# Mutational analysis of a minibinder against a Methylorubrum peroxiredoxin

The surface that the binder covers on this Methylorubrum peroxiredoxin is built mainly from loops and helices, with a tryptophan, aliphatic side chains and glycines bordered by polar and charged residues.

Target sequence: MVVSRTGRFIALACLGWALSAPGRAAETAAPSTTSLYATELKNLQDQPQTLEAYKGKVSVVYFWATWCAPCQIETPKLVRLYDKFKDKGVVVIGIALDNADKVRAFTKKMGVAYPTVYGGTSAIQIGRDLGNDVGAVPFTVILDRDGKVVETIKGDTPDGKLEAILAPLAG

Starting minibinder, 84 residues: EDPVKLTLKIRREGGRYTIKYEDDRVEVKEVEVDDDADEDDLLEAAMKLVNEMMERYRNSKNKEEQMRRLLDQLLSQLDQVLNQ

Predicted starting complex, target first:
């Protein structure tokens, strides 16, 4: 089902059969969160970090970069979203496609309080596994407490959309 | 509207990394990065170019196929140049 701005998201979990070579054209791979939780990235203190600790929370995973002009508008929205929902079982997690010094400067300037990690090609691969096969930014993924993908959004989010999705998931 | 064929190439030349993408009718862009750059710096430069191409060719009928292909090329070539 395709809808204009608010799109109905139906997460189709294609169970199990990633090995079927003849069915590649006919098989739709579901988004996979395996690499999101397992991949070692770096936090803003340059320490290794996986995102395993965030399992059990509703997660807003936000892929961005300092060179990404729409991210200048989107990041403040994520800051406010985190402030509103952090006490309701929601975490915002920033995954930056940028070098460490630029990420630290930008997050300081914008007042980002949510967890932020950065990585090289591993961060790109996480995004691809979540449905961003072209590597576009900004790219936002909403996961429920079971780690199931509820929504993916390529580009800027419409005002109020993230809150509308999170409200029934929070608390 | 017209289909496009895009390629991306990363090379280590004369103490620098050169990242070039081009289409089959018009040379598009080339960027130099110092060869002491780490993977994150090289990735930043390459991803910026890929996203610029995504915007430039957003109306091409095969844009998603070509952007996916460029990202595959980027990942493969980063591995190659960083090994040597």
């Amino acid at each position: 089902m395709v809808v204009s701005r608010t799109g109905r998201f139906i997460a189709l979990a294609c169970l199990g059969w990633a090995l079927s070579a003849p069915g590649r054209a006919a098989e739709t791979a579901a988004p996979s969160t395996t690499s999101l939780y397992a991949t070692e990235l770096k936090n803003l203190q340059d320490q290794p970090q996986t995102l395993e600790a965030y399992k059990g929370k509703v997660s807003v995973v936000y892929f961005w970069a300092t060179w990404c002009a729409p991210c200048q508008i989107e990041t403040p929205k994520l800051v406010r979203l985190y402030d509103k929902f952090k006490d309701k079982g929601v975490v915002v997690i920033g995954i930056a496609l940028d070098n460490a010094d630029k990420v630290r400067a930008f997050t300081k300037k914008m007042g980002v309080a949510y967890p932020t990690v950065y990585g090289g090609t591993s961060a790109i691969q996480i995004g691809r596994d979540l449905g961003n096969d072209v590597g576009a930014v900004p790219f936002t993924v909403i996961l429920d407490r079971d780690g199931k993908v509820v929504e993916t959004i390529k580009g800027d989010t419409p005002d109020g959309k993230l809150e509308a999705i999170l409200a029934p998931l929070a608390g | 509207e017209d289909p496009v064929k895009l390629t991306l190439k990363i090379r280590r030349e004369g103490g620098r990394y050169t990242i070039k993408y081009e289409d089959d009718r018009v040379e598009v862009k080339e960027v130099e990065v110092d060869d002491d750059a780490d993977e994150d710096d090289l990735l930043e430069a390459a991803m910026k170019l890929v996203n610029e191409m995504m915007e430039r060719y957003r109306n091409s009928k095969n844009k998603e196929e070509q952007m996916r292909r460029l990202l595959d090329q980027l990942l493969s070539q980063l591995d190659q140049v960083l090994n040597q």

All structures and binding effects described here, however plausible, are computed predictions rather than measurements.

Initially, the binder's first helix lies against target Trp67, Asn99 and Gly120, and its second meets target Arg128 and Asp133. Both reach target Thr121, Ile124 and Val134. Each step mutates the working design, the best binder so far, and is compared with it.

## 1. p.Met67Leu and p.Arg68His

The short version for p.Met67Leu with p.Arg68His: likely worse binding. On the second helix, leucine keeps methionine's contact with target Val134. Histidine rests against target Asp133 and hydrogen-bonds to target Arg128, but lacks arginine's salt bridge to the aspartate. The binder also shifts, and its Glu44 no longer packs against target Asp98. Neither mutation can be blamed alone, and both are dropped.

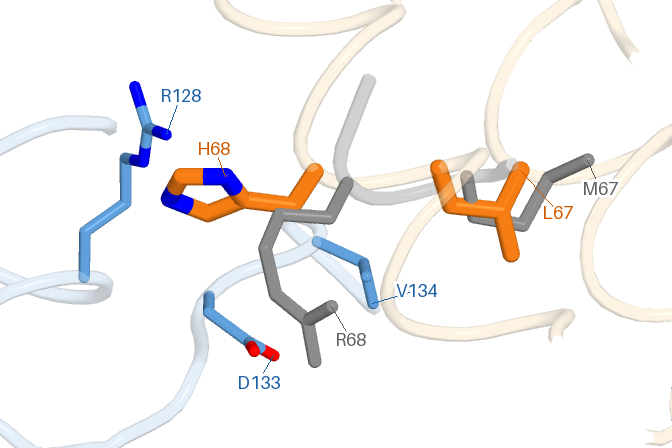
Mutations p.Met67Leu and p.Arg68His near target Arg128, Asp133 and Val134, with old side chains gray, new ones orange and target residues blue. Throughout, dashed lines are the polar contacts of just the one model drawn; the text counts only contacts that most of the models share.

## 2. p.Leu43His and p.Arg68Ala

For p.Leu43His with p.Arg68Ala, the predicted call is far worse. Binder Leu43 normally covers target Gly120, Thr121 and Ile124, a patch that may suit a polar ring poorly, while alanine cannot form the salt bridge to target Asp133. The variant cannot be placed reliably on the target, so these explanations remain inferences.

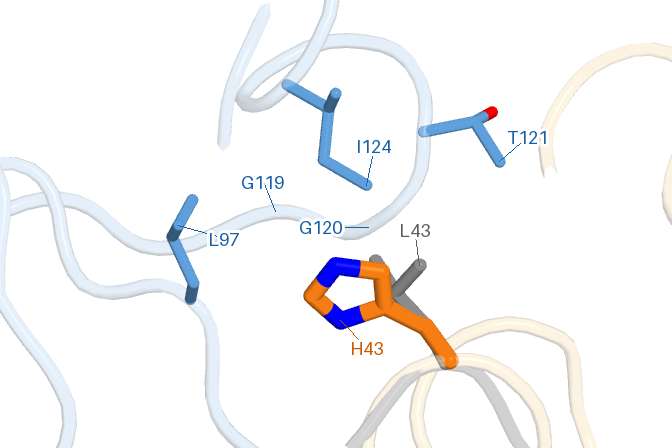
Mutation p.Leu43His beside target Gly120, Thr121 and Ile124.

## 3. p.Met54Val and p.Asp72Tyr

Binding under p.Met54Val and p.Asp72Tyr is predicted to be severely impaired. Valine is shorter than the methionine that reaches target Val134 and Ala136, and tyrosine lacks the charge that pairs with target Arg128. Either loss could matter, but no dependable bound structure emerges.

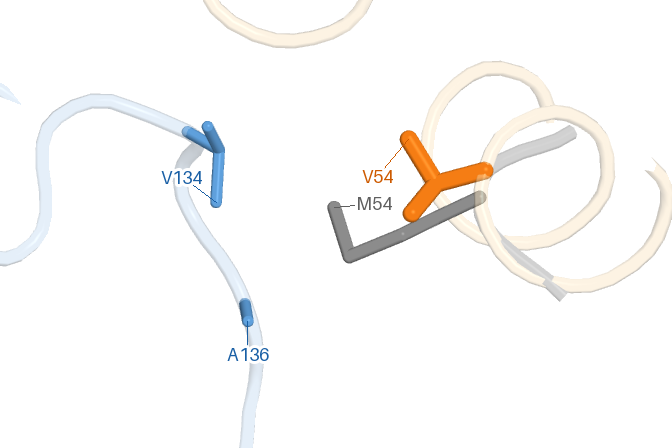
Mutation p.Met54Val, overlaid on the working design's pose, near target Val134 and Ala136.

## 4. p.Asn51Ile and p.Arg68Met

In short, p.Asn51Ile with p.Arg68Met likely gives much worse binding. Hydrophobic residues replace both the amide lying against target Trp67 and the charge paired with target Asp133. Their contacts are unknown because the binder's placement is uncertain, and the starting design stands.

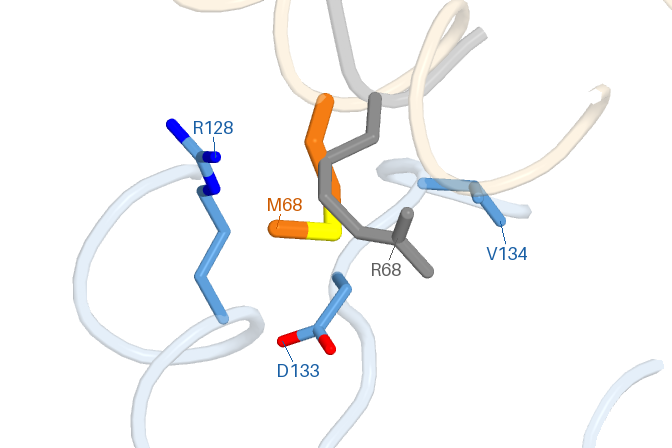
Mutation p.Arg68Met with target Arg128, Asp133 and Val134.

## 5. p.Leu43Ile

For p.Leu43Ile, the computed call is little difference. Isoleucine covers the same target residues, Gly120, Thr121 and Ile124, suggesting that either aliphatic shape fits. Nearby, binder Glu39 and Glu44 lose hydrogen bonds to target Thr121 and Asn99, respectively, without evident cost. Leucine stays.

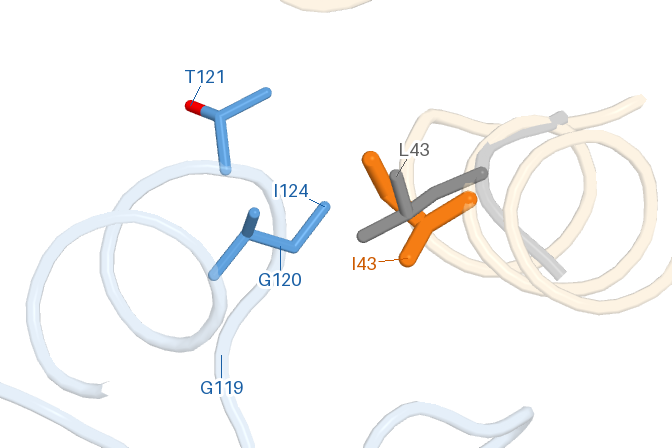
Mutation p.Leu43Ile against target Gly120, Thr121 and Ile124.

## 6. p.Leu6Ala

Binding under p.Leu6Ala is predicted to improve. The position lies in the binder's first strand, where neither residue makes lasting contact with the target. Elsewhere, binder Met54 loses its contact with target Ala136, so the interface does not explain the gain. The mutation enters the working design.

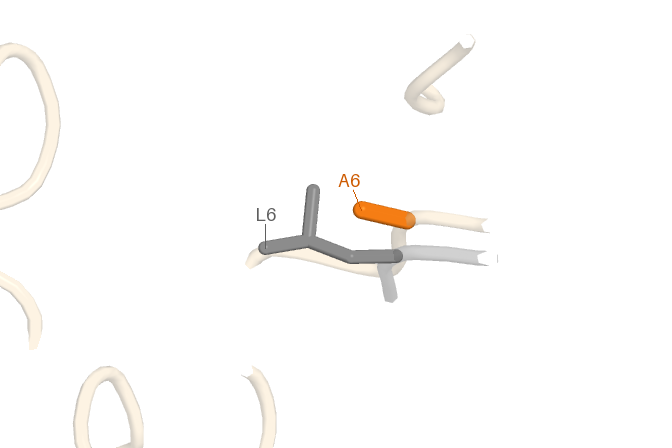
Mutation p.Leu6Ala, with no target residue near enough to draw.

## 7. p.Asn51Phe

The short version for p.Asn51Phe: likely no change in binding. Phenylalanine maintains this first-helix contact with target Trp67 and extends to target Ala136. Extra nonpolar surface alone appears insufficient here, and asparagine is retained.

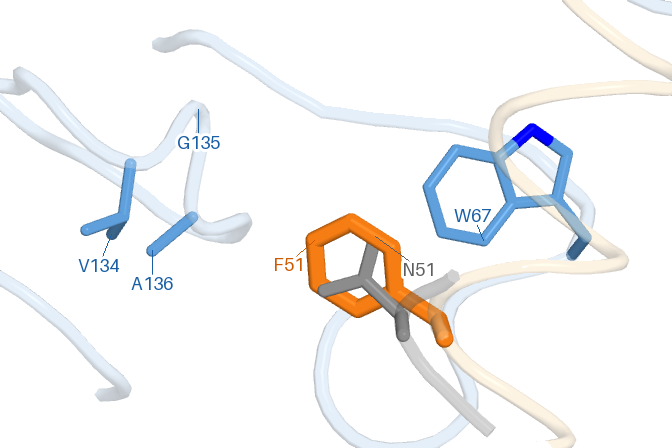
Mutation p.Asn51Phe beside target Trp67 and Ala136.

## 8. p.Leu78Asp

For p.Leu78Asp, the predicted call is far worse. This second-helix leucine only grazes target Thr121, and aspartate makes no persistent contact, so direct interactions explain little. A short, negatively charged side chain may instead disturb the binder's own helix or packing.

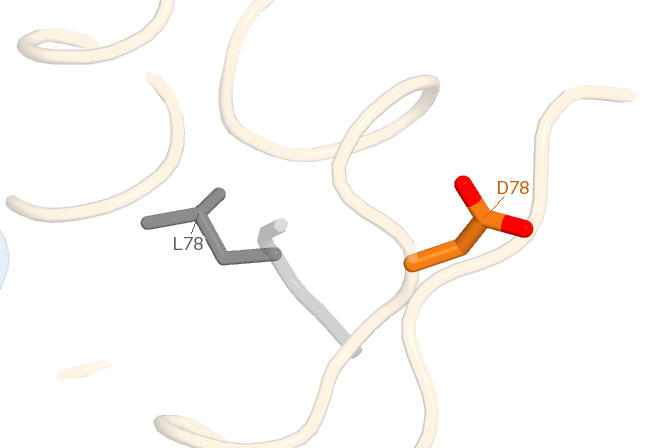
Mutation p.Leu78Asp, with the earlier binder overlaid on the new pose and no target residue within drawing range.

## 9. p.Glu64Tyr and p.Asp72Asn

Binding under p.Glu64Tyr and p.Asp72Asn is expected to be preserved. Tyrosine settles against target Val134, which glutamate only brushed, and binder Arg68 also gains contact there. Asparagine replaces the salt bridge to target Arg128 with a hydrogen bond. Added packing may offset the lost charge pairing, and neither mutation is kept.

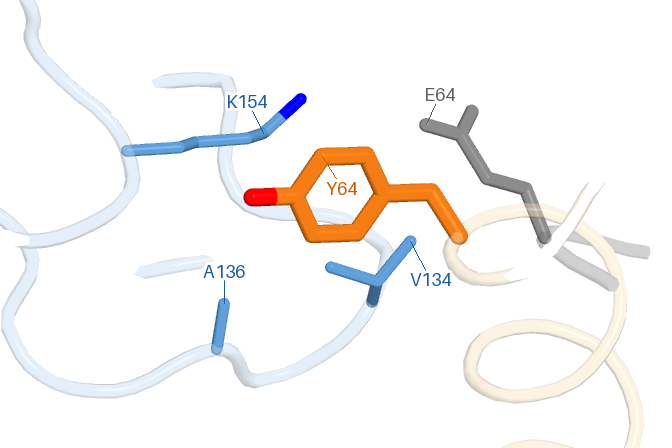
Mutation p.Glu64Tyr near target Val134, Ala136 and Lys154.

## 10. p.Leu78Lys

In brief, p.Leu78Lys likely leaves binding unchanged. Lysine turns a marginal contact with target Thr121 into a hydrogen bond. Charge as such is therefore tolerated here, perhaps because lysine, unlike aspartate, shares leucine's hydrocarbon reach and preference for helices. The working design keeps leucine.

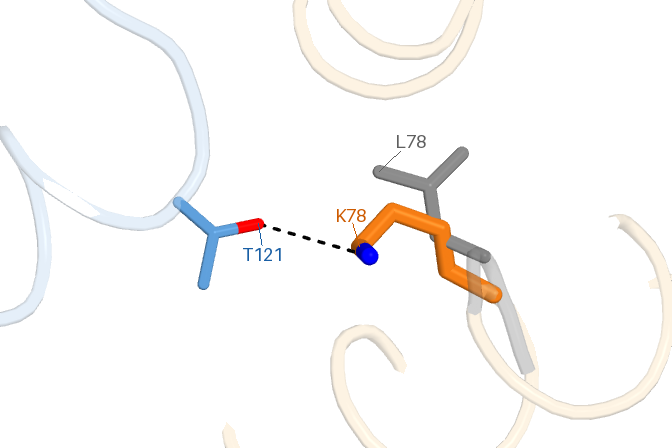
Mutation p.Leu78Lys beside target Thr121.

## 11. p.Glu44Ala and p.Arg68Ala

For p.Glu44Ala with p.Arg68Ala, the computed call is better. Binder Glu44 touches target Trp67, hydrogen-bonds to Asn99 and pairs with Lys102, but also sits near the negative charge of target Asp98. Alanine simply rests against that aspartate. Binder Ala68 gives up the salt bridge to target Asp133 while staying in contact, and its backbone hydrogen-bonds to target Arg128.

Binder Asn51 also gains hydrogen bonds to the backbone of target Gly135 and Val137. Reduced repulsion and closer seating may outweigh the lost salt bridges, although the two contributions cannot be separated. Both mutations are carried forward.

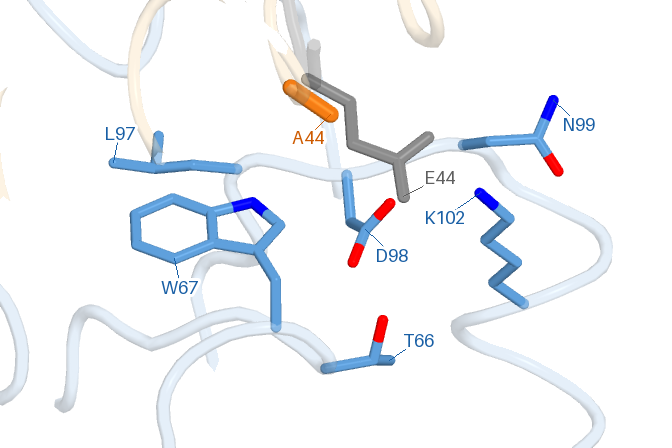
Mutation p.Glu44Ala among target Trp67, Asp98, Asn99 and Lys102.

## 12. p.Asp41Asn and p.Val50Leu

Modelled binding under p.Asp41Asn and p.Val50Leu is preserved. On the first helix, Asn41 still touches target Asn99 but loses aspartate's hydrogen bond to it and the salt bridge to target Lys102, suggesting that these are dispensable. Binder position 50 only skims target Val134 with either residue. Neither mutation is adopted.

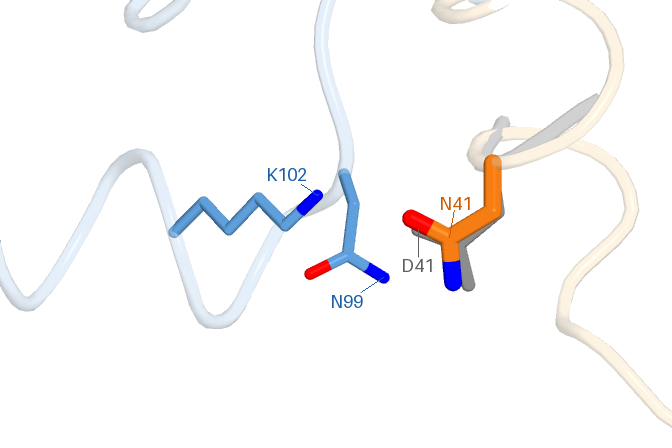
Mutation p.Asp41Asn near target Asn99 and Lys102.

## 13. p.Asn51Gln and p.Met67Phe

The short version for p.Asn51Gln with p.Met67Phe: likely better binding. The longer glutamine lies against target Trp67, Ala136 and Val137, keeping the backbone hydrogen bond to Val137 while losing that to Gly135. Binder Phe67 makes less contact with target Val134 than methionine does, and binder Met54 and Leu75 lose target Ala136 and Ile124, respectively. Glutamine's combination of packing and hydrogen bonding is a plausible cause, but it is not tested alone. Both mutations join the working design.

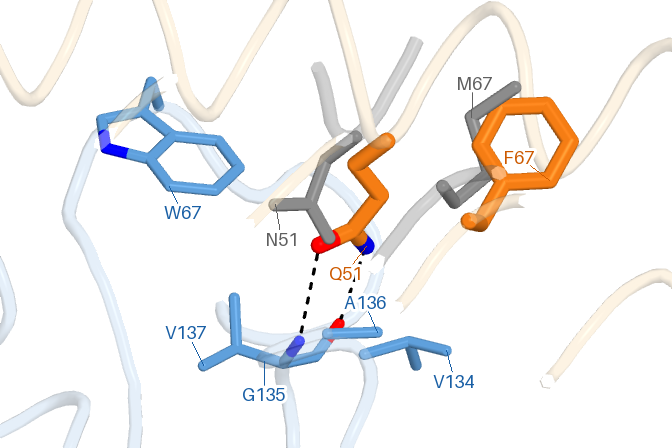
Mutations p.Asn51Gln and p.Met67Phe with target Trp67 and the Val134 to Val137 loop.

## 14. p.Asp40Leu and p.Leu74Met

For p.Asp40Leu with p.Leu74Met, the predicted call is little difference. Leucine widens the contact at binder position 40 from target Asn99 to include Asp98 and Tyr118, while methionine brings position 74 just within reach of target Ile124. The broader footprint yields no clear benefit, and the pair is set aside.

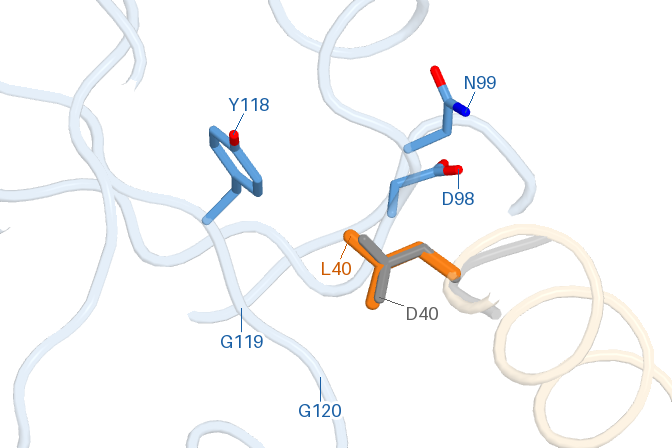
Mutation p.Asp40Leu beside target Asp98, Asn99 and Tyr118.

## 15. p.Ala44Gln and p.Ala68Arg

Binding under p.Ala44Gln and p.Ala68Arg is predicted to be greatly impaired. Where alanine makes only slight contact, glutamine presses against target Leu97 and Asp98 and hydrogen-bonds to target Trp67 and the Leu97 backbone. However, binder Asp38 and Asp41 lose interactions with target Asn99. Arginine touches target Asp133 without restoring the salt bridge, and the backbone hydrogen bond to target Arg128 disappears. Since glutamine is neutral, bulk at one or both sites may matter beyond any repulsion from Asp98. The alanines remain.

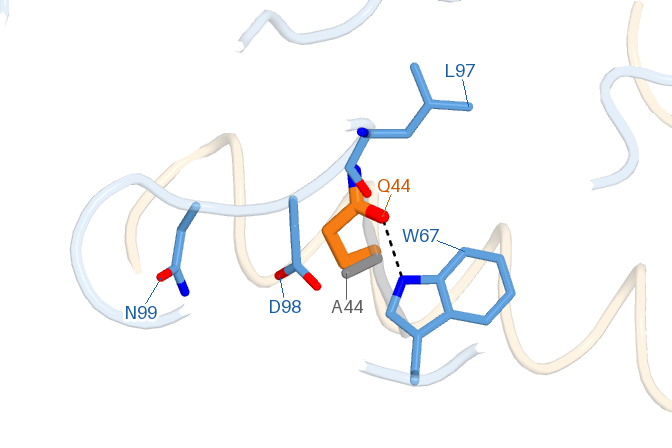
Mutation p.Ala44Gln among target Trp67, Leu97, Asp98 and Asn99.

## 16. p.Asp40Ser and p.Asp72Glu

In short, p.Asp40Ser with p.Asp72Glu likely weakens binding. Serine scarcely reaches target Asn99, against which aspartate rests. Glutamate preserves the salt bridge to target Arg128, but that arginine loses its hydrogen bond to the backbone of binder Ala68, perhaps because the longer acid repositions it. Either mutation could be responsible, and neither is kept.

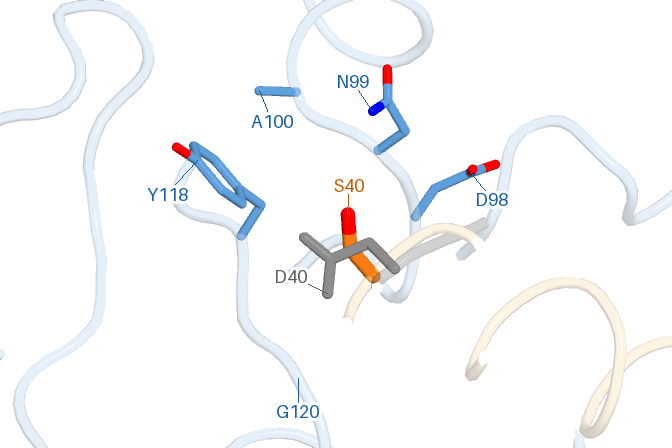
Mutation p.Asp40Ser near target Asp98, Asn99 and Ala100.

## The resulting design and the target's preferences

The best design overall comes from step 13 and carries p.Leu6Ala, p.Glu44Ala, p.Asn51Gln, p.Met67Phe and p.Arg68Ala. It is predicted to bind far better than the start, with a confidently modelled interface.

Final sequence: EDPVKATLKIRREGGRYTIKYEDDRVEVKEVEVDDDADEDDLLAAAMKLVQEMMERYRNSKNKEEQFARLLDQLLSQLDQVLNQ

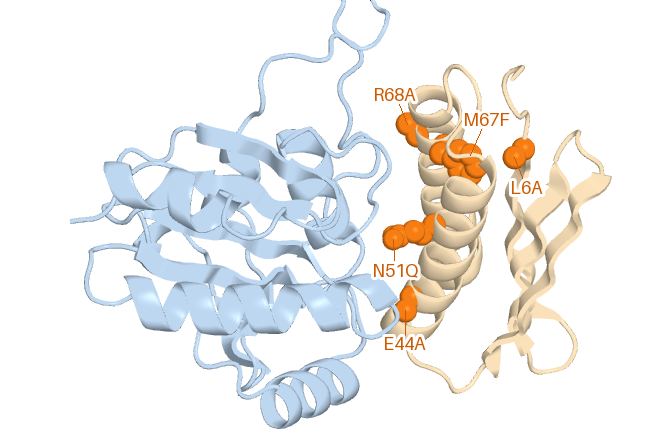
The final complex, with the target pale blue, the binder pale orange and side chains that differ from the start as orange spheres.

The predictions favor a nonpolar center, in which binder Leu43, Met47, Met54, Leu71 and Leu75 together cover target Trp67, Thr121, Ile124 and Val134. Isoleucine also serves at 43, while the roles of 47, 71 and 75 rest on contacts alone. At binder position 51, the favored residue is glutamine, introduced alongside Phe67, which both packs and hydrogen-bonds to the target backbone. Around this center, binder Asp38, Asp40 and Asp41 meet target Asn99, and binder Glu64 and Asp72 pair with target Lys154 and Arg128, respectively.

The predictions also favor small residues at binder positions 44 and 68 together, and alanine at 6, away from the interface. They argue against aspartate at 78 and against restoring bulk at both 44 and 68. Histidine at 43, isoleucine at 51, valine at 54 and tyrosine at 72 are suspect, although each appears only in a double mutant. Additional contacts do not reliably improve predicted binding on this surface, which seems to reward side chains that let both helices sit closely.